# A Helical Binder for Armadillo Repeat-Containing Protein 7, Worked Round by Round

The target is armadillo repeat-containing protein 7, and the site in question poses a mixed chemical problem. Oily side chains, which want to be covered by other oily or aromatic groups, sit among polar ones that want hydrogen bonds and charged ones that want an opposite charge. A small binder has to satisfy all three kinds at once. Every structure here is modelled, and every effect is judged by comparing how favorable the computed interfaces look; nothing is measured.

The target chain: MKGTRRELLQTCQISHMTLITTPLCASQLNILELFLDCITEPNERLVEFGVGGICNSCVDPANASVITQCGGIPLVVQCLSSPVKNTVNYALGALYYLCNPSTKNEILKPDVHRIIRDYSAAGAVNSSFSNLANAFLDKHVNS

The starting binder: NLSKEEIVEKNSEAIDKVKKFLTDNPDASDEELNKELLKAAEEMKSILEEAGLKDSRFMKFIDSIIELLEMGGQVPVMFFSPEQIESLVEYLIN

Here is the predicted structure of the unmutated complex.
Amino acid sequence: MKGTRRELLQTCQISHMTLITTPLCASQLNILELFLDCITEPNERLVEFGVGGICNSCVDPANASVITQCGGIPLVVQCLSSPVKNTVNYALGALYYLCNPSTKNEILKPDVHRIIRDYSAAGAVNSSFSNLANAFLDKHVNS
Amino acid sequence: NLSKEEIVEKNSEAIDKVKKFLTDNPDASDEELNKELLKAAEEMKSILEEAGLKDSRFMKFIDSIIELLEMGGQVPVMFFSPEQIESLVEYLIN
């Protein structure tokens, strides 16, 4: 368990994350809003920044809940199809934390489930995708 | 007043200090990391003030980061390429 959590964080390029346990404040909403806005931009560099910020924030369940309420799940799902390696890594990592019993059906529509399984099978091409996809499947599908 | 290129360069330098800290201190505590992040955020705030950008979305973002760090909260640490920093600066100063 410790190795899986650490590997997930390292693969998402997250070095030191702790959960924010206090109620979400205006400053935190402003930060999350910026991340979500950047995901909607045509510039892939901004998209990577945005979904990377979302991924790092989702470790905190309070942030994950707000991101879900703000419509973040469809935006993160769209990032799974990005040509940018880090954007896909961040999207897989974010979905690991965003997926719970209440959001599972929204996330795991048949096409998304297939995409994640395809990444799981692609270990020879990209071990980061395979590791992150397997972590998601182990936790939310095959458990 | 600082040019866009100078803002990008100075922000990249502040980020590089955090990268170096993490490389040099892989076992750093959350408190130690927060202190380094706060130093970098305050440096970025000073850069934006010098650039005349106190009313920008960039300043609003930096102030939000500083507030969370001062409250003892944790913020995501991300590392970006110079091209990503340039894109972000351009987006945030408008």

At the start, the binder uses two helices and the loop between them. On helix 3, R57 forms a salt bridge with the target's D37, F61 lies against the target's I31 and L34, S64 hydrogen-bonds to the target's N30, and E67 does the same with the target's S27. In the loop, M78 and F80 reach the target's F49. On helix 4, L88 also meets F49, while Y91 covers the target's L34, C38, E41 and L46. Each round below mutates the running best, which begins as this design.

## Round 1: S64H

Q: S64, on helix 3 of the binder, touches the target's S27 and I31 and hydrogen-bonds to its N30. What's S64H likely to do to binding?

A: Likely diminish it, so the running best keeps S64. The modelled H64 hydrogen-bonds to both S27 and N30 and still touches I31, so the local contacts don't explain the loss. The binder does shift, and Y91 loses its contact with the target's L34. Histidine is much larger than serine, and its bulk may be the cost here.

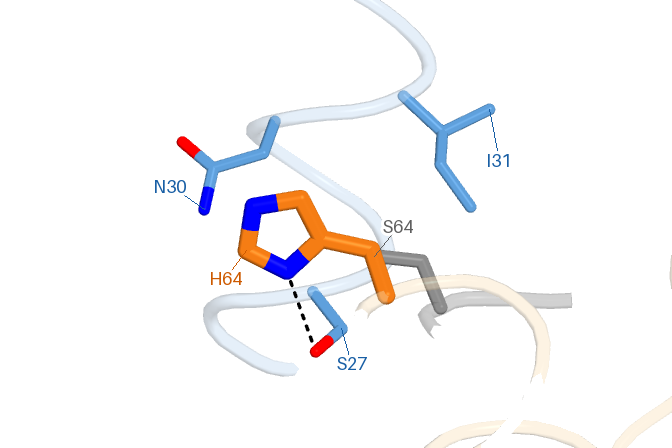
Close-up of S64H with the old side chain in gray, the new one in orange and the target's S27, N30 and I31 in blue. The close-ups each come from a single predicted structure, whose polar contacts are dashed; the text follows the consensus of the predictions, so the two can differ.

## Round 2: P26D, R57Y and P76M

Q: The binder's P26, in a loop, has no steady contact with the target. R57 touches the target's L34 and pairs with its D37, and P76, in the later loop, rests on the target's N56. Tell me whether P26D, R57Y and P76M together affect how the binder binds the target.

A: They seem to: binding is predicted to weaken, and the running best is unchanged. The binder takes up a different position. M76 now reaches the target's F49, G52 and Y90, and its backbone hydrogen-bonds to N56, but Y57 has no steady contact. Tyrosine carries no positive charge to pair with D37, which may contribute, though three mutations arriving together can't be told apart.

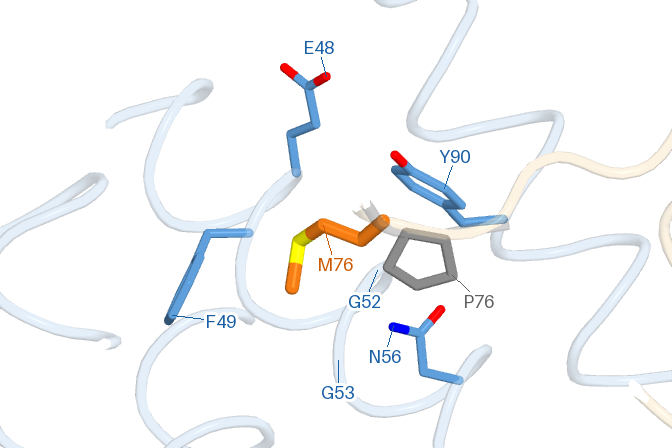
Close-up of P76M, with the old binder laid onto the new pose and the target's E48, F49, G52, G53, N56 and Y90 drawn.

## Round 3: A28V

Q: A28 sits in a binder loop with no steady contact with the target. Assume A28V were introduced. Is binding to the target predicted to drop?

A: No, it's predicted to stay about level, and the running best keeps A28. V28 has no steady contact either, although the modelled pose shifts. Swapping one small nonpolar side chain for another away from the interface plausibly gives the target little to notice.

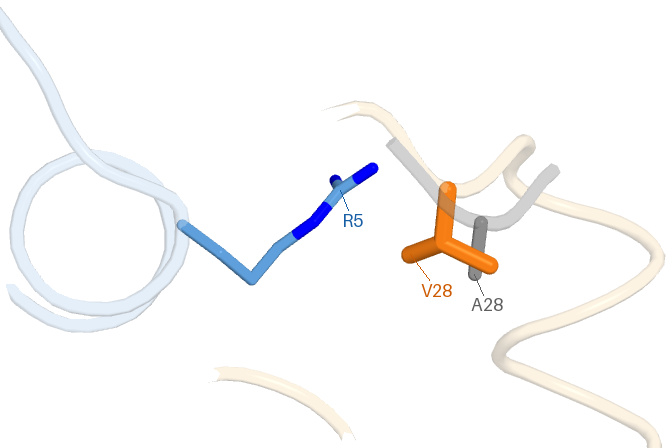
Close-up of A28V, with the target's R5 drawn.

## Round 4: Q84T

Q: Q84, on helix 4 of the binder, lies against the target's R45 and hydrogen-bonds to its E48. Is the binder predicted to bind better or worse after Q84T?

A: Better, by prediction, and Q84T joins the running best. T84 still touches R45 but gives up the hydrogen bond to E48. Elsewhere the binder's F80 gains a contact with E48, and L68 loses one with the target's I31. This tally doesn't account for the gain; perhaps a shorter side chain simply suits this spot.

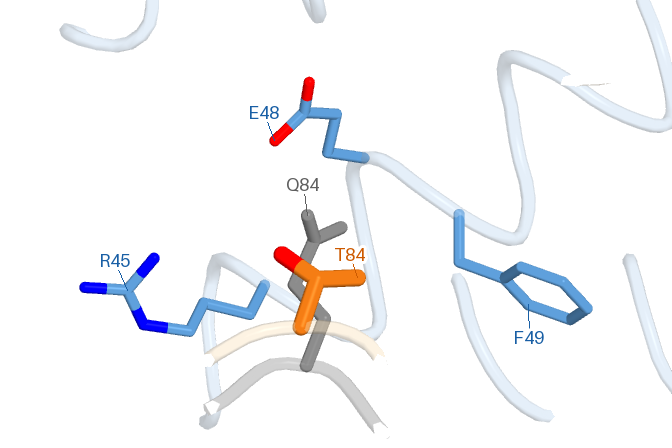
Close-up of Q84T, with the target's R45, E48 and F49 drawn.

## Round 5: Y91M

Q: Y91, on helix 4 of the binder, covers the target's L34, C38, E41 and L46. Is binding to the target diminished in the Y91M variant?

A: Yes, it is predicted to be diminished, and Y91 stays in the running best. M91 keeps all four contacts and adds one with the target's D37, so a count of neighbors would miss the problem. Methionine is oily but has no aromatic ring, and the loss of that ring is a plausible reason.

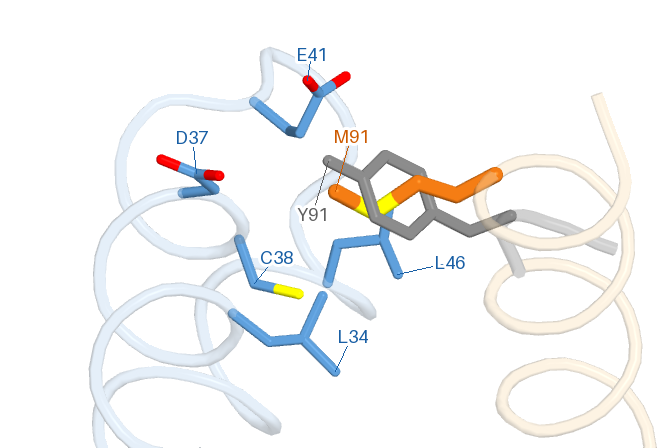
Close-up of Y91M, with the target's L34, D37, C38, E41 and L46 drawn.

## Round 6: F61M, G72V, L88F and Y91H

Q: The binder's F61 rests on the target's I31 and L34, G72 only brushes its I20, L88 meets its L46 and F49, and Y91 covers L34, C38, E41 and L46. What are F61M, G72V, L88F and Y91H, made together, likely to do to binding?

A: Likely diminish it severely, so none is carried forward. The model no longer places the binder with confidence, which means the new contacts can't be read. Three of the four mutations alter large nonpolar or aromatic groups at the interface, a likely source of trouble, but the blame can't be divided among them.

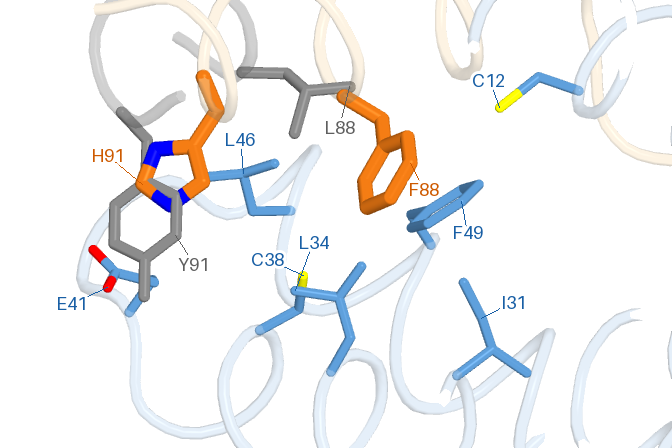
Close-up of Y91H and L88F, with the target's C12, I31, L34, C38, E41, L46 and F49 drawn.

## Round 7: L88M

Q: L88, on helix 4 of the binder, sits against the target's L46 and F49. Tell me whether L88M affects how the binder binds the target.

A: It seems to: binding is predicted to weaken greatly, and the running best keeps L88. M88 still meets F49 but loses L46, and Y91 loses its contact with the target's L34 as the pose shifts. Both side chains are oily, so the difference probably lies in shape: branched leucine appears to fill this place better than unbranched methionine.

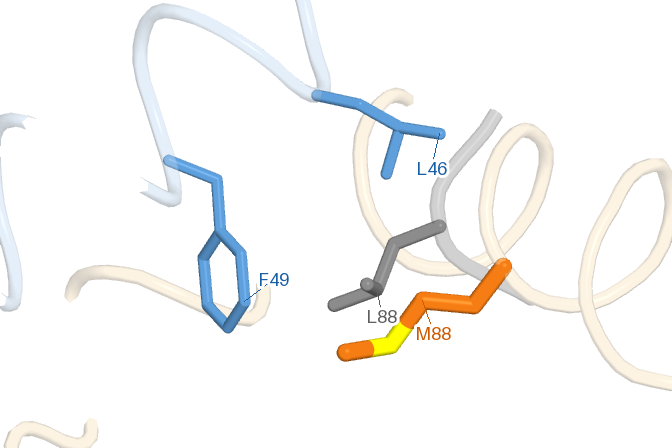
Close-up of L88M, with the target's L46 and F49 drawn.

## Round 8: D24E, F61W, E67D and L88A

Q: The binder's D24, on helix 1, has no steady contact with the target. F61 covers the target's I31 and L34, E67 touches and hydrogen-bonds to its S27, and L88 meets its L46 and F49. Assume D24E, F61W, E67D and L88A were introduced. Is binding to the target predicted to drop?

A: Yes, predicted to drop a long way, and the running best stands. The binder can't be placed reliably, so no new contacts can be described. Alanine offers far less oily surface than leucine, which may be part of it, but the effects of the four mutations remain tangled.

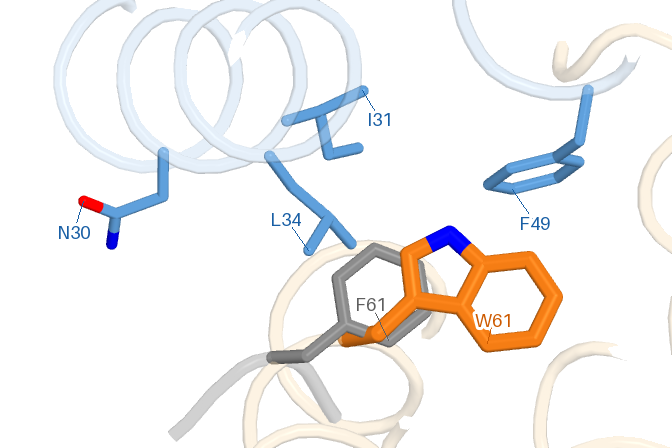
Close-up of F61W, with the target's N30, I31, L34 and F49 drawn.

## Round 9: R57E

Q: R57, on helix 3 of the binder, forms a salt bridge with the target's D37. Is the binder predicted to bind better or worse after R57E?

A: Much worse, by prediction, so R57 remains in the running best. E57 has no steady contact with the target, and L88 loses its contact with the target's L46 as the pose shifts. The likely reason is charge: arginine attracts the negative D37, whereas glutamate, itself negative, should be repelled.

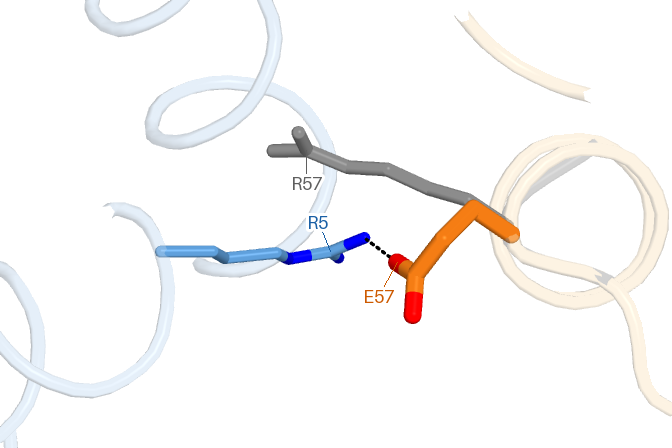
Close-up of R57E, with the old binder laid onto the new pose and the target's R5 drawn.

## Round 10: S64L

Q: S64 still touches the target's S27 and I31 and hydrogen-bonds to its N30. Is binding to the target diminished in the S64L variant?

A: Yes, greatly diminished by prediction, and S64 stays. L64 touches S27, N30 and I31 but makes no hydrogen bond. The pose shifts, so F61, F79 and T84 gain the target's F49, while F61 and I65 lose I31 and K60 loses N30. Leucine can't answer the polar S27 and N30, which probably matters more than its extra oily surface.

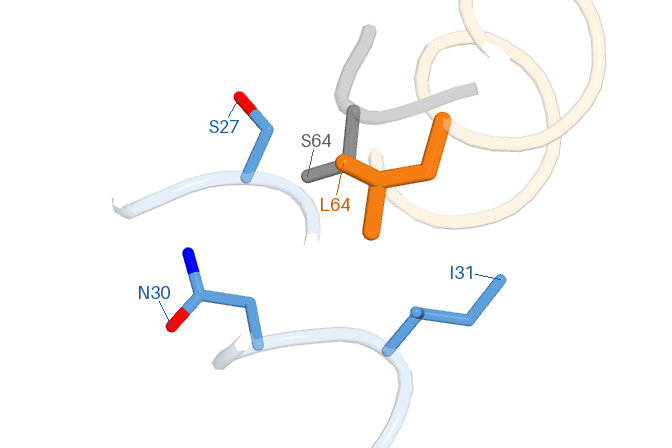
Close-up of S64L, with the target's S27, N30 and I31 drawn.

## Round 11: S64D, Q74F, F79M and Y91F

Q: The binder's S64 has the contacts just described. In the loop, Q74 grazes the target's M17, T18 and L19, and F79 grazes its Q13. Y91 covers the target's L34, C38, E41 and L46. What are S64D, Q74F, F79M and Y91F, made together, likely to do to binding?

A: Likely enhance it, and all four enter the running best. D64 hydrogen-bonds to both S27 and N30, F74 settles on the target's H16 and M17, and M79 reaches its I14, F49, G52 and G53. F91 keeps C38, E41 and L46 but not L34. More oily contact from the loop is a plausible contributor, though the four mutations share the credit unsorted.

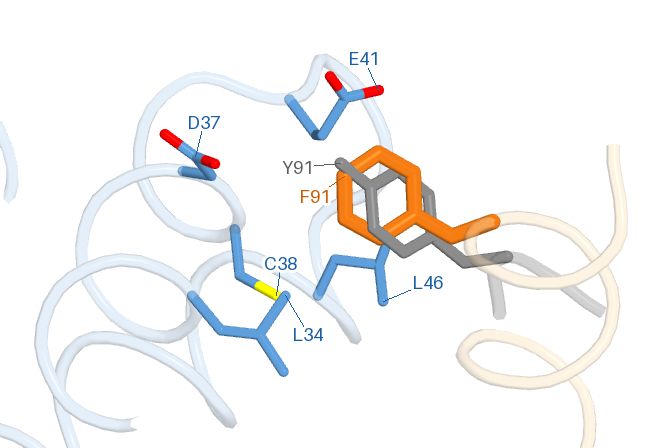
Close-up of Y91F, with the target's L34, D37, C38, E41 and L46 drawn.

## Round 12: E67Y

Q: E67, on helix 3 of the binder, touches the target's S27 and hydrogen-bonds to it. Tell me whether E67Y affects how the binder binds the target.

A: It seems to: binding is predicted to weaken greatly, and E67 stays. Y67 touches S27 and the target's C25 but makes no hydrogen bond, and M71 loses its own contact with C25. A bulky ring in place of a charged, hydrogen-bonding side chain looks like a poor exchange here.

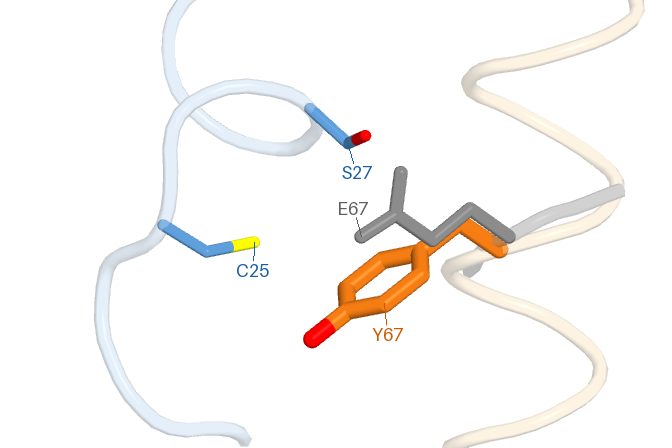
Close-up of E67Y, with the target's C25 and S27 drawn.

## Round 13: R57F, F61Y and F91M

Q: The binder's R57 pairs with the target's D37, F61 rests on its L34, and F91 covers its C38, E41 and L46. Assume R57F, F61Y and F91M were introduced. Is binding to the target predicted to drop?

A: Yes, predicted to drop sharply, so the running best is unchanged. No dependable pose emerges, and the contacts can't be read. Phenylalanine has no charge to offer D37, which may be one cause among three.

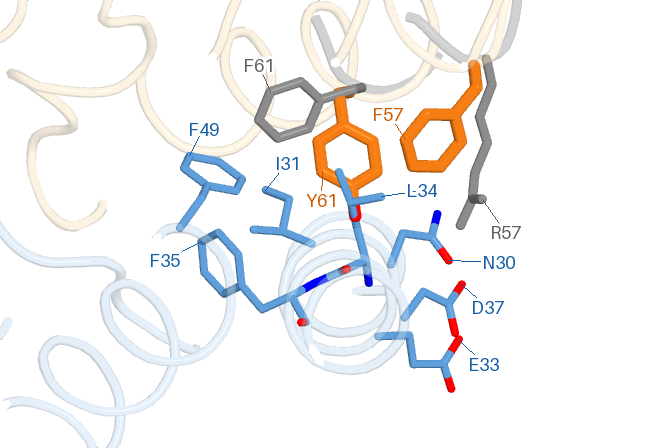
Close-up of F61Y and R57F, with the variant laid onto the earlier design's pose and the target's N30, I31, E33, L34, F35, D37 and F49 drawn.

## Round 14: G73E

Q: G73, in the binder's loop, only grazes the target's L19. Is the binder predicted to bind better or worse after G73E?

A: Much worse, by prediction, and G73 is kept. E73 finds no steady contact, and nearby M79 loses the target's F49, G52 and G53. A few contacts appear elsewhere, including F91 with L34, without making up the difference. A large charged side chain in place of glycine probably disturbs the loop.

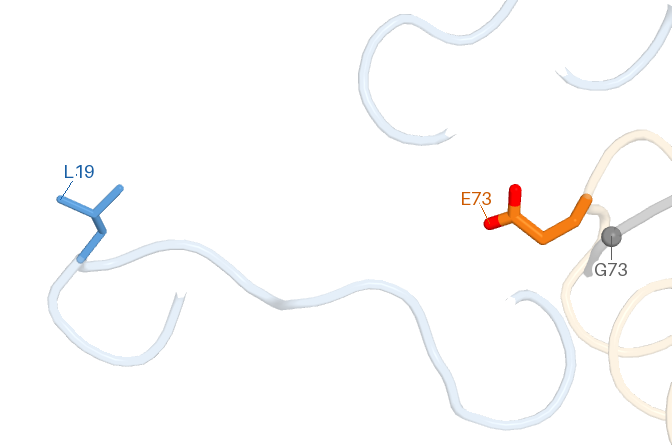
Close-up of G73E, with the target's L19 drawn.

## Round 15: L68R, F80N and F91L

Q: The binder's L68 sits on the target's I31, F80 on its F49, and F91 on its C38, E41 and L46. Is binding to the target diminished in the L68R, F80N and F91L variant?

A: Yes, strongly diminished by prediction, and nothing is carried forward. The model gives no trustworthy placement. L68R and F80N both put polar groups where oily ones met oily partners, a likely handicap, but no single mutation can be held responsible.

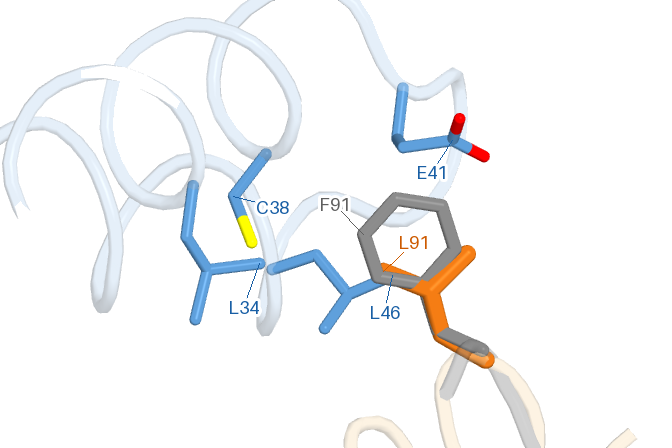
Close-up of F91L, with the target's L34, C38, E41 and L46 drawn.

## Round 16: S87Y

Q: S87, on helix 4 of the binder, hydrogen-bonds to the target's N43 and touches its L46. What's S87Y likely to do to binding?

A: Likely diminish it severely, so S87 remains. Y87 touches N43, R45 and L46, more neighbors than before, but the hydrogen bond is gone and L92 loses the target's L34. The likeliest fault is size: tyrosine is far bulkier than serine.

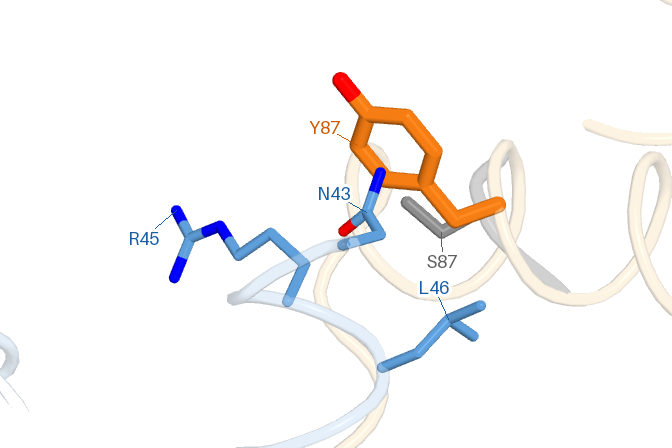
Close-up of S87Y, with the target's N43, R45 and L46 drawn.

## Round 17: M71Q, P76N and S87A

Q: The binder's M71 touches the target's C25, P76 grazes its T18 and N56, and S87 hydrogen-bonds to its N43 while touching its L46. Tell me whether M71Q, P76N and S87A together affect how the binder binds the target.

A: They seem to: binding is predicted to improve, and all three join the running best. Q71 only skims C25, N76 now meets the target's I14, and A87 keeps L46 while giving up the hydrogen bond to N43. F61 also gains the target's F49. Small alanine at least avoids crowding at 87, but the contacts don't show which mutation helps.

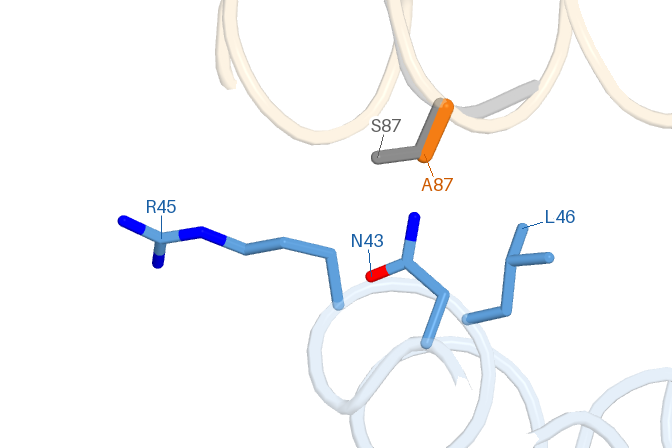
Close-up of S87A, with the target's N43, R45 and L46 drawn.

## Round 18: D64Q

Q: The binder's D64 hydrogen-bonds to the target's S27 and N30 and also touches its I31. Assume D64Q were introduced. Is binding to the target predicted to drop?

A: Yes, predicted to drop far, and D64 stays. Q64 touches only N30 and makes no hydrogen bond. Around it, I65 and L68 lose I31, and E67 no longer rests against S27. Glutamine is polar too, but it is longer and uncharged, and that difference probably matters.

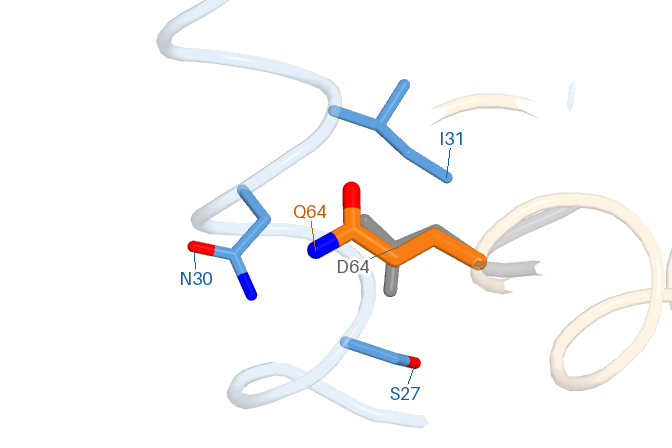
Close-up of D64Q, with the target's S27, N30 and I31 drawn.

## Round 19: D64S, E70K, F74I and T84Q

Q: The binder's D64 has the contacts just given, E70 has no steady one, F74 rests on the target's H16 and M17, and T84 touches its F49. Is the binder predicted to bind better or worse after D64S, E70K, F74I and T84Q?

A: Worse, by prediction, so the running best stands. S64 keeps the hydrogen bond to N30 but not the one to S27, I74 only skims H16 and M17, and Q84 regains R45 and the hydrogen bond to E48. K70 still has no steady contact. Isoleucine lacks phenylalanine's ring, a possible factor, but the four effects can't be separated.

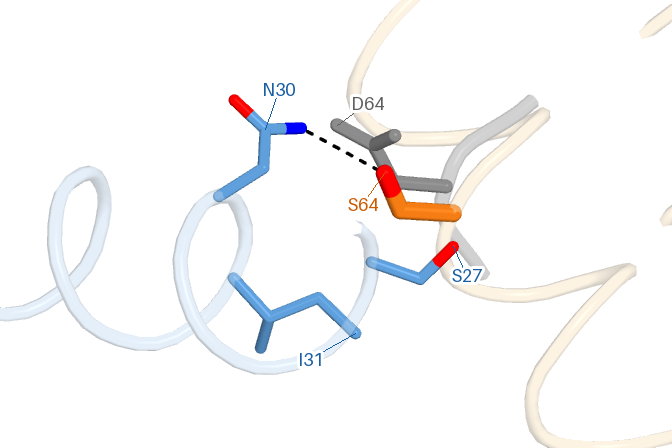
Close-up of D64S, with the target's S27, N30 and I31 drawn.

## The Final Design

The best design overall is the one from round 17, which differs from the start by S64D, M71Q, Q74F, P76N, F79M, Q84T, S87A and Y91F. Its binding is predicted to be far stronger than that of the starting binder, and its modelled interface is confident.

The final binder: NLSKEEIVEKNSEAIDKVKKFLTDNPDASDEELNKELLKAAEEMKSILEEAGLKDSRFMKFIDDIIELLEQGGFVNVMMFSPETIEALVEFLIN

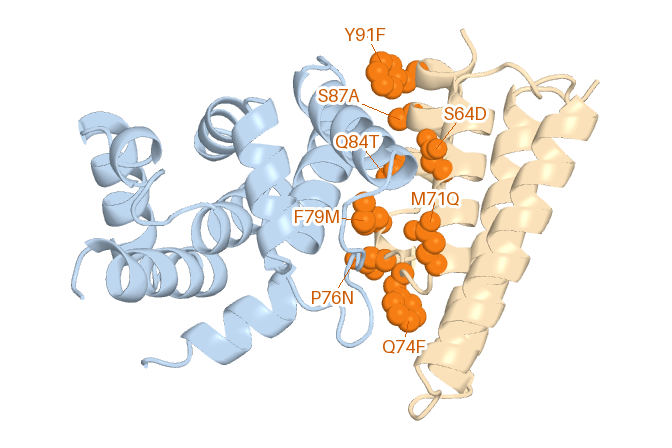
The whole final complex, with the target in pale blue, the binder in pale orange and the side chains that differ from the start as orange spheres.

## What This Target Wants from a Binder

On helix 3, the predictions favor a positive charge at 57 to meet the target's D37; reversing that charge alone is costly. Position 64 favors a short polar side chain facing S27 and N30. Histidine, leucine and, later, glutamine are all predicted to fare worse there, while aspartate arrives in a successful group and so is not proven on its own over serine. Position 67 favors glutamate over tyrosine, with its hydrogen bond to S27. F61 and L68 supply oily cover, but they were changed only alongside other residues, so their importance is suggested rather than isolated.

On helix 4, the predictions favor leucine at 88, against L46 and F49, since even methionine costs a great deal. Position 91 favors an aromatic ring near C38, E41 and L46: methionine alone is predicted to do worse than tyrosine, and phenylalanine sits in the best design. Smaller side chains look better at 84, where threonine beats glutamine in the predictions, and at 87, where tyrosine does badly and alanine is at least tolerated.

In the loop, glycine at 73 looks worth keeping. Phenylalanine at 74, asparagine at 76 and methionine at 79 belong to improved groups, so they are reasonable choices without individual proof.

The things to avoid, as the predictions have it, are a negative charge facing D37, an oily side chain facing S27 and N30, and bulk at 87. Contact counts also need care: several mutations keep or add neighbors and are still predicted to weaken binding.